# A minibinder for a low molecular weight protein arginine phosphatase

The site on this Bacillota low molecular weight protein arginine phosphatase poses a mixed chemical problem. Leucine and methionine side chains lie among charged groups and loops with exposed backbone, so a binder must cover nonpolar surface while repaying any polar group it takes away from water.

The target sequence: MKKQLLFVCTGNTCRSPLAKVFTQTRLAQSGIEDWGVDSAGLAVMAPSPASSHAVTVAWEYGSDLSLHRSRQLTADMLDCADLVLVMTTHQKSLLMQKLPRMLEKIYTLGEFAGRPGDISDPFGGSLERYRQTAGELLELTRLVVEKIEKEAD

The starting binder, a helical protein of 74 residues: MGLSAEELDLMFEVTHEAYQRYLEQKENGADRVSPEIMLESMRKYLTEEQIENYLDKFEEQYPDFIKEIRELAQ

Predicted starting complex, target first:
Amino acid sequence: MKKQLLFVCTGNTCRSPLAKVFTQTRLAQSGIEDWGVDSAGLAVMAPSPASSHAVTVAWEYGSDLSLHRSRQLTADMLDCADLVLVMTTHQKSLLMQKLPRMLEKIYTLGEFAGRPGDISDPFGGSLERYRQTAGELLELTRLVVEKIEKEAD
Amino acid sequence: MGLSAEELDLMFEVTHEAYQRYLEQKENGADRVSPEIMLESMRKYLTEEQIENYLDKFEEQYPDFIKEIRELAQ
Repeated sequence: MKKQLLFVCTGNTCRSPLAKVFTQTRLAQSGIEDWGVDSAGLAVMAPSPASSHAVTVAWEYGSDLSLHRSRQLTADMLDCADLVLVMTTHQKSLLMQKLPRMLEKIYTLGEFAGRPGDISDPFGGSLERYRQTAGELLELTRLVVEKIEKEAD
Repeated sequence: MGLSAEELDLMFEVTHEAYQRYLEQKENGADRVSPEIMLESMRKYLTEEQIENYLDKFEEQYPDFIKEIRELAQ
């Protein structure tokens, strides 16, 4: 049975799509085939592309977000996920409060990776701000895959 | 997106409600929540001042969708 990892941020146009593609790449490089990865947003008014800066920084890391379209997080997505990684402590609290199923599978990305701290929204910032965020996500998703790999046994 | 914690809480309620209505009514083949449903949801949770603020914040990301909402709100 293929397990599902779901990354969640506010708009699903930068942080969660970057985390998704970085994780997909690392899982493939590690030969891990029993996890799928997807992403969603907490406040998505309509499908939209990843932000242009996010597409640019993804390309700088060898990943392609040009076909990404944002989507609203739904209860079904949460039910189907085996692990849900949000970007901030507030986002975690919001989901646990508003969707009160027993969702023992929700963590912030930082806490799951063993590097506590929120991942700030780069929205409205420069390309360099997006590069800083992408570097942070790359390191954290590396640690997530290491944890998944270690716990597979 | 530039939302404060309180703004995210409200917009989660708004978008969650709107998507619930869309999912119940998607027989029309639409692949998104209509601007009408979104505006109705905004009016359930937000003051008119808050709505204007959010329309301004979202305009760059959803220019056509926000334009449609503003036309309905007039």

All structures and binding outcomes here are computed predictions, not experimental measurements. Each step alters the incumbent, the best design so far, and is judged against it.

1. Glu13→Met with Thr15→Gly is flagged as probably binding far more loosely than the incumbent. In the binder's first helix, Glu13 forms a salt bridge with target Lys98, while Thr15 rests against target Ala43 and hydrogen-bonds to Gln72 and the Leu42 backbone. Neither new side chain can supply those polar interactions, and glycine may also loosen the helix. The variant cannot be placed reliably on the target, and the two effects cannot be separated.

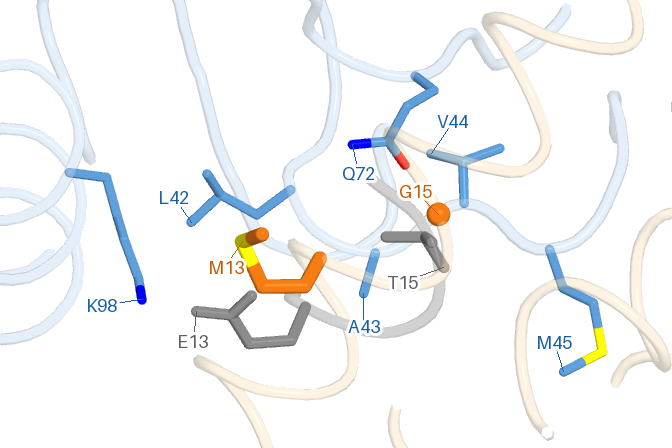
Thr15→Gly and Glu13→Met near target Leu42, Gln72 and Lys98, with old side chains gray, new ones orange and target residues blue. Only one of the repeated predictions is pictured each time, with dashes for its possible hydrogen bonds; only those that persist from model to model count as bonds in the text.

2. In the modelled complex, Tyr19→Arg greatly reduces affinity. Farther along the first helix, arginine lies against target Gln72 just as tyrosine does, and binder Thr15 even gains contact with target Val44 and Met45. The contacts do not explain the loss, though a rigid ring may suit this position better than a flexible, charged chain.

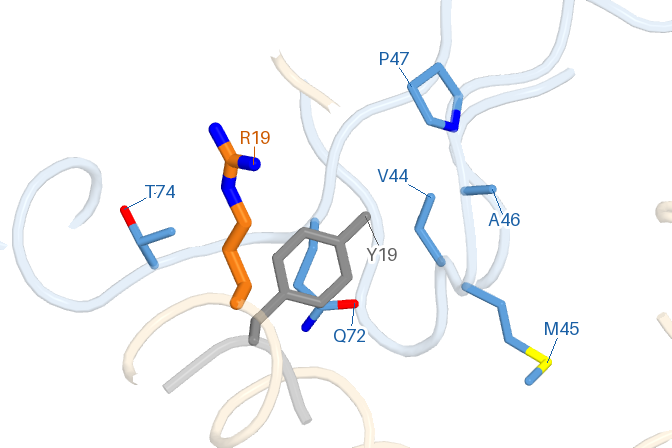
Tyr19→Arg with target Met45, Gln72 and Thr74.

3. With Phe12→Leu in place, predicted binding is much weaker than the incumbent's. From the first helix, Phe12 spans target Leu42, Leu94, Leu95 and Lys98. Leucine is also hydrophobic, yet no dependable bound arrangement emerges, suggesting that this patch needs the reach and broad face of the ring.

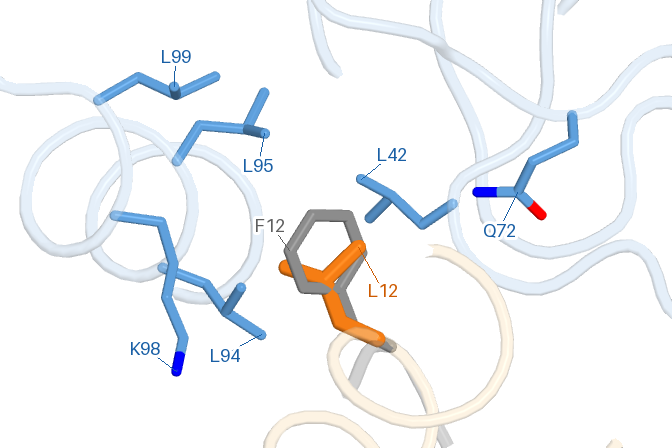
Phe12→Leu among target Leu42, Leu94, Leu95 and Lys98.

4. Once Ala5→Leu and Phe12→Ile are introduced, the design is expected to bind more weakly. Leu5, early in the first helix, touches target His90 but lacks alanine's backbone hydrogen bond to it. Ile12 reaches target Leu42 and Leu94 but not Leu95 or Lys98, and binder Leu8 loses its hold on Leu42 and Leu94. An underfilled patch is plausible again, although either substitution may contribute.

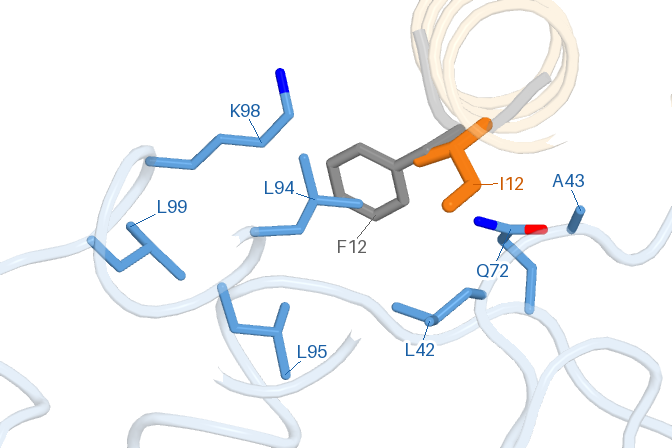
Phe12→Ile with target Leu42, Leu94, Leu95 and Lys98.

5. If tested, Phe65→His should come out behind the incumbent. In the binder's fourth helix, histidine keeps phenylalanine's contacts with target Met45 and Ala46 and adds a hydrogen bond to the Met45 backbone. That bond perhaps fails to repay the cost of stripping water from a polar ring beside methionine.

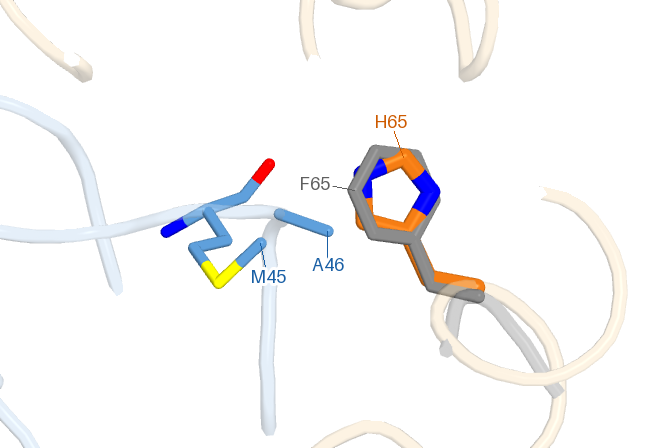
Phe65→His beside target Met45 and Ala46.

6. Carrying Arg32→Lys, the binder probably holds the target about as well as the incumbent. Arg32, in a binder loop, only grazes target Pro47, and lysine keeps the charge without any lasting contact. Little seems to be at stake, and arginine stays.

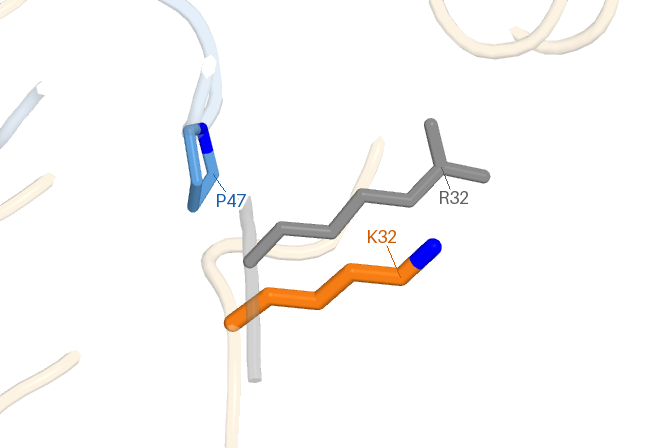
Arg32→Lys near target Pro47.

7. Leu3→Phe with Tyr62→Glu is predicted to be nearly indistinguishable from the incumbent. Near the binder's N terminus, Phe3 settles against target Thr10, which leucine only brushes. In the loop before the fourth helix, Glu62 retains contact with target Ala46 but gives up tyrosine's packing and backbone hydrogen bond with Met45. Binder Tyr19 now bonds to that backbone, and binder Phe58 reaches target Ala43, so gains may offset losses. The starting design remains the incumbent.

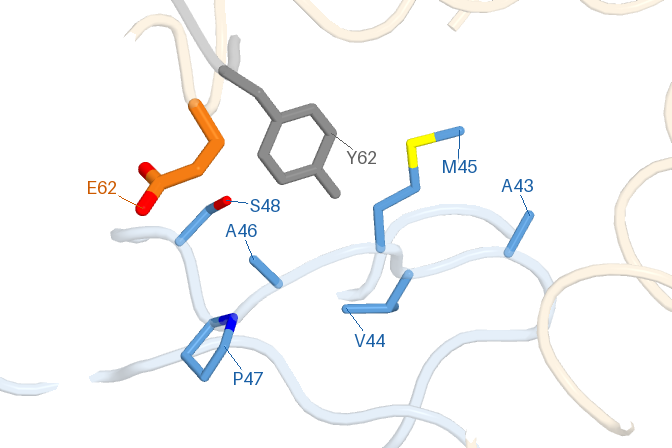
Tyr62→Glu along target Met45, Ala46 and Ser48.

8. For the binder in complex with the target, Ile66→Leu is computed to enhance affinity. Both isomers lie against target Met45 from the fourth helix, so the contacts alone offer no explanation. Leucine branches farther from the backbone, which generally suits a helix and may fit the methionine better. This variant becomes the incumbent.

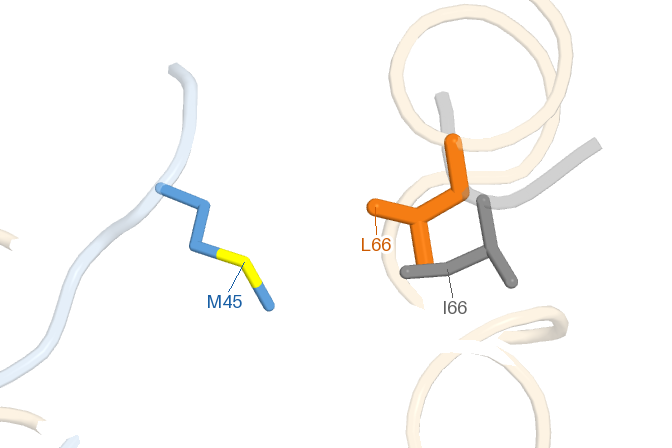
Ile66→Leu beside target Met45.

9. With Gly2→Ala and His16→Thr in place, modelled binding is stronger. In the N-terminal loop, Gly2 only skims target Asp121 and Phe123, whereas alanine rests against Asp121. Position 16, in the first helix, stays at the fringe of target Gln72, and binder Glu13 loses its packing against target Lys98 while keeping the salt bridge. The added methyl group at position 2 may help, but it is not tested alone. Both substitutions are carried forward.

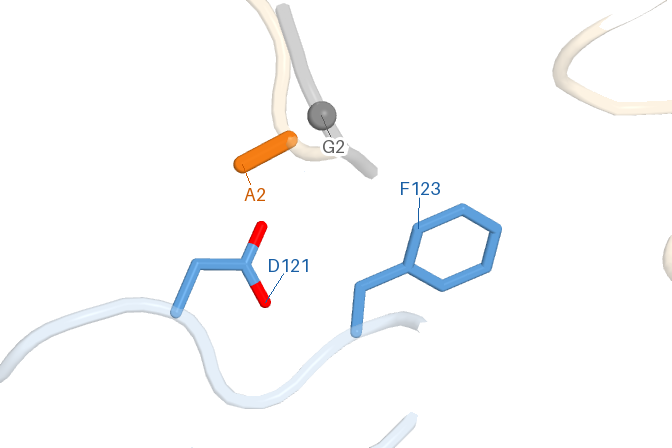
Gly2→Ala near target Asp121 and Phe123.

10. Once Asp9→Tyr is introduced, the binder is predicted to become weaker. Aspartate, in the first helix, hydrogen-bonds to target His90; tyrosine instead leans on target Leu94 and Lys98. The backbone bond from binder Ala5 to His90 disappears too. New contacts, of binder Met1 with target Asp121 and of binder Glu60 and Gln61 with target Phe123, apparently cannot replace this polar anchoring.

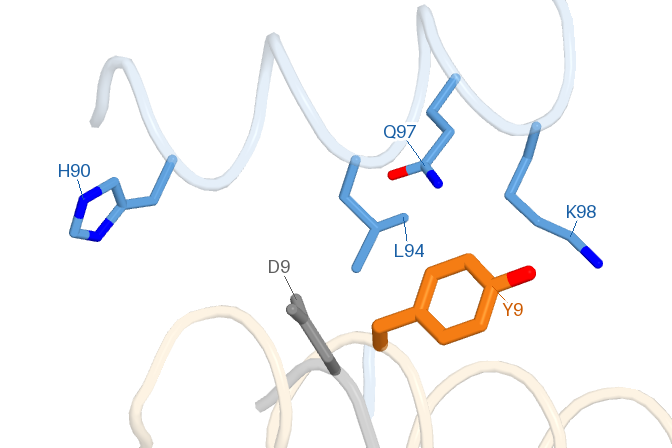
Asp9→Tyr with target His90, Leu94 and Lys98.

11. A variant combining Phe12→Ser, Lys57→Gln, Tyr62→Leu and Leu66→Phe should fall far behind the incumbent. No trustworthy binding geometry is found. Serine removes the ring from the target's leucine patch, Leu62 lacks the hydroxyl for bonding to the target's Met45 backbone, and Phe66 brings extra bulk to a position beside Met45. Lys57, in the third helix, has only marginal contact with target Phe123. Step 3 makes the loss of Phe12 a likely cause, without clearing the others.

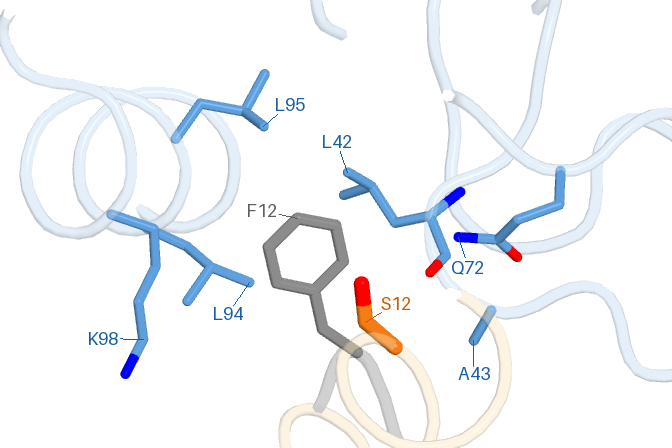
Phe12→Ser, with the variant laid onto the earlier design's pose, among target Leu42, Leu94, Leu95 and Lys98.

12. Carrying Glu13→Arg and Gln61→Phe, the design is probably a weaker binder than the incumbent. Arg13 replaces the salt bridge to target Lys98 with a nearby like charge. In the third helix, Phe61 meets target Phe123 but surrenders glutamine's hydrogen bonds to target Ser48 and the Pro49 backbone. Repulsion and lost polar pairing could each be responsible.

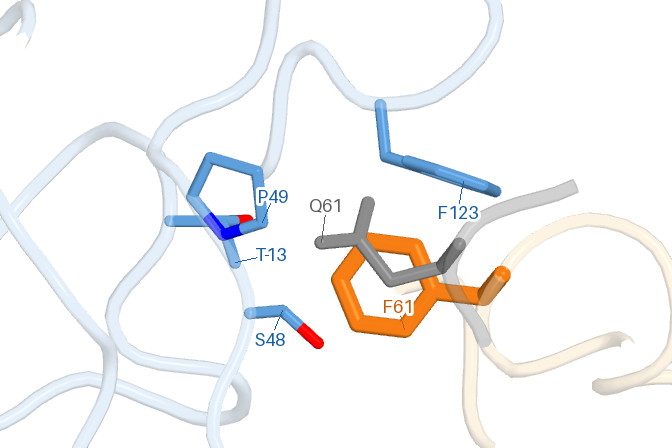
Gln61→Phe with target Ser48, Pro49 and Phe123.

13. Leu8→Trp is flagged as likely to loosen binding greatly. Leu8, a helical turn from binder Phe12, nestles against target Leu42 and Leu94, whereas tryptophan lies against Thr10 and Ala43. Binder Ala5 loses its bond to target His90, and contacts around target Met45 reshuffle. The indole seems too large for leucine's place and leaves it unfilled.

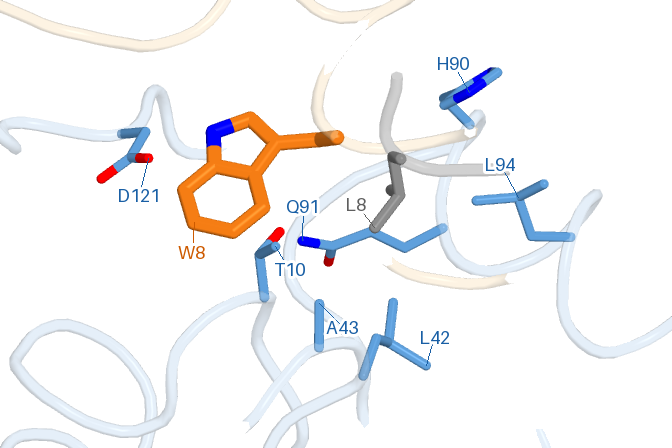
Leu8→Trp among target Thr10, Leu42, Ala43 and Leu94.

14. Together, Leu3→Val, Leu8→Met, Glu13→Asp and Phe65→Leu reduce the computed affinity. Val3 makes no persistent contact, Asp13 preserves the salt bridge to target Lys98, and Leu65 keeps target Met45 but loses Ala46. Met8 leaves target Leu42 and Leu94 for Thr10, and binder Ala5 parts from target His90. The resemblance to step 13 points toward position 8, but does not isolate it.

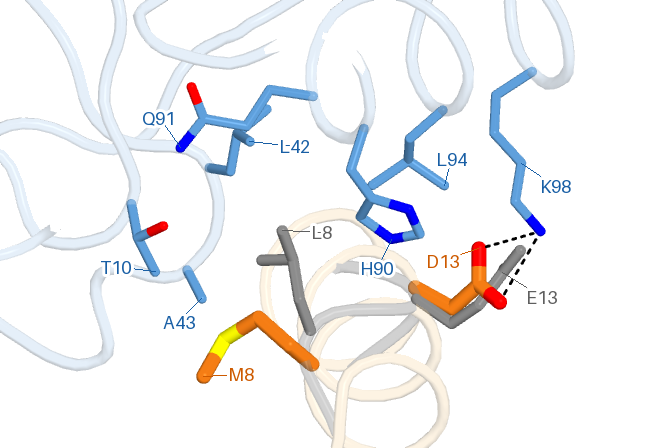
Leu8→Met and Glu13→Asp with target Thr10, Leu42, Leu94 and Lys98.

15. With Leu3→His and Thr15→Val in place, binding is expected to be far weaker. His3 remains peripheral, near target Thr10 and Asp121. Valine has nearly the shape of threonine and keeps its contacts with target Ala43 and Gln72, but cannot hydrogen-bond to Gln72 or the Leu42 backbone. The missing hydroxyl is the likelier cause, consistent with step 1, although both steps include another substitution.

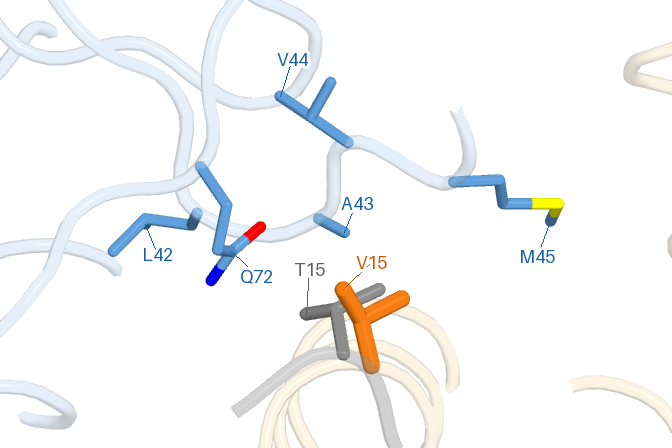
Thr15→Val with target Leu42, Ala43 and Gln72.

16. Once Leu8→Lys and Leu23→Phe are introduced, predicted binding weakens sharply. Lys8 abandons target Leu42 and Leu94 for a salt bridge with Asp121, which also brings it near the like charge of target Arg15. Binder Ala5 loses target His90, and binder Phe12 loses target Leu95. Phe23, late in the first helix, improves on leucine's faint contact with target Thr74. The new interactions appear a poor exchange for the hydrophobic fit at position 8.

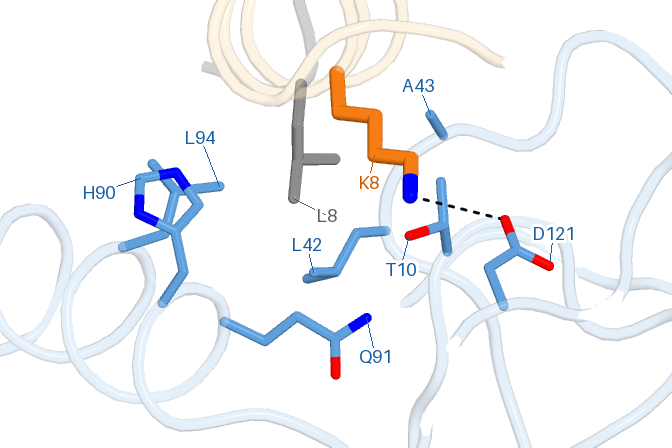
Leu8→Lys among target Leu42, Leu94 and Asp121.

17. If Ala5→Pro, Glu13→Asn, Val33→Pro and Phe65→Met are tested together, they should come out ahead of the incumbent. Pro5 keeps the packing and backbone bond with target His90, and may steady the start of the helix. Asn13 hydrogen-bonds to target Lys98 in place of the salt bridge. In its loop, Pro33 is as peripheral to target Met45 as valine. Met65 keeps Met45 but not Ala46; binder Tyr54 joins it there as binder Met11, Met42 and Phe58 withdraw. The contacts single out no cause, and all four substitutions are kept.

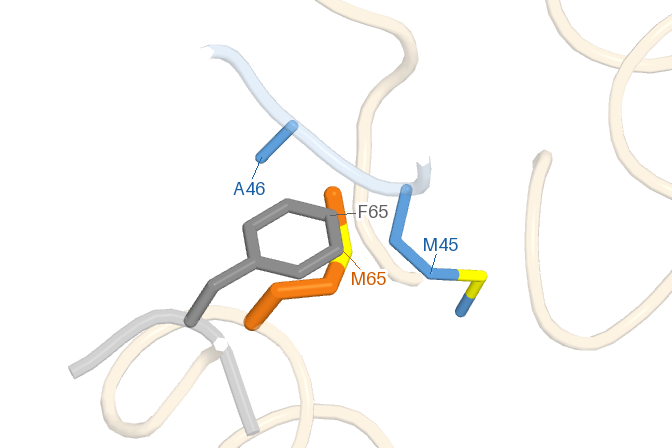
Phe65→Met with target Met45 and Ala46.

The design from step 17 is the best overall, with a confidently modelled interface and predicted binding far stronger than at the start. It carries Gly2→Ala, Ala5→Pro, Glu13→Asn, His16→Thr, Val33→Pro, Phe65→Met and Ile66→Leu.

Its sequence: MALSPEELDLMFNVTTEAYQRYLEQKENGADRPSPEIMLESMRKYLTEEQIENYLDKFEEQYPDMLKEIRELAQ

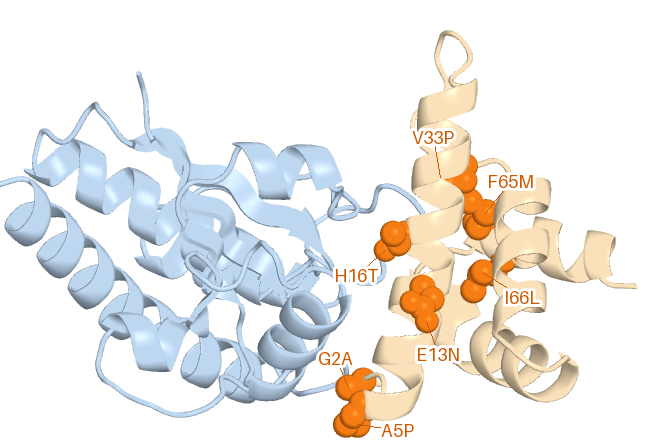
The final complex, with the target pale blue, the binder pale orange and side chains that differ from the start as orange spheres.

The predictions favor a first helix with a closely fitted hydrophobic core: Phe12 across target Leu42, Leu94, Leu95 and Lys98, and Leu8 against Leu42 and Leu94. Around it they favor Asp9 and the backbone of residue 5 bonded to target His90, and Tyr19 beside target Gln72. With less isolated evidence, they also favor a hydroxyl at position 15 for Gln72 and the Leu42 backbone, and a hydrogen-bond acceptor at position 13, not necessarily charged, for Lys98. Target Met45 appears to prefer nonpolar company at binder positions 65 and 66, with leucine ahead of isoleucine at 66.

The modelled outcomes argue against shrinking Phe12, putting a bulky or charged residue in place of Leu8, introducing arginine at position 13 or 19, and placing histidine at 65. Added contacts are not enough: a new ring, hydrogen bond or salt bridge tends to fare poorly in these predictions when it displaces an interaction that already suits the site.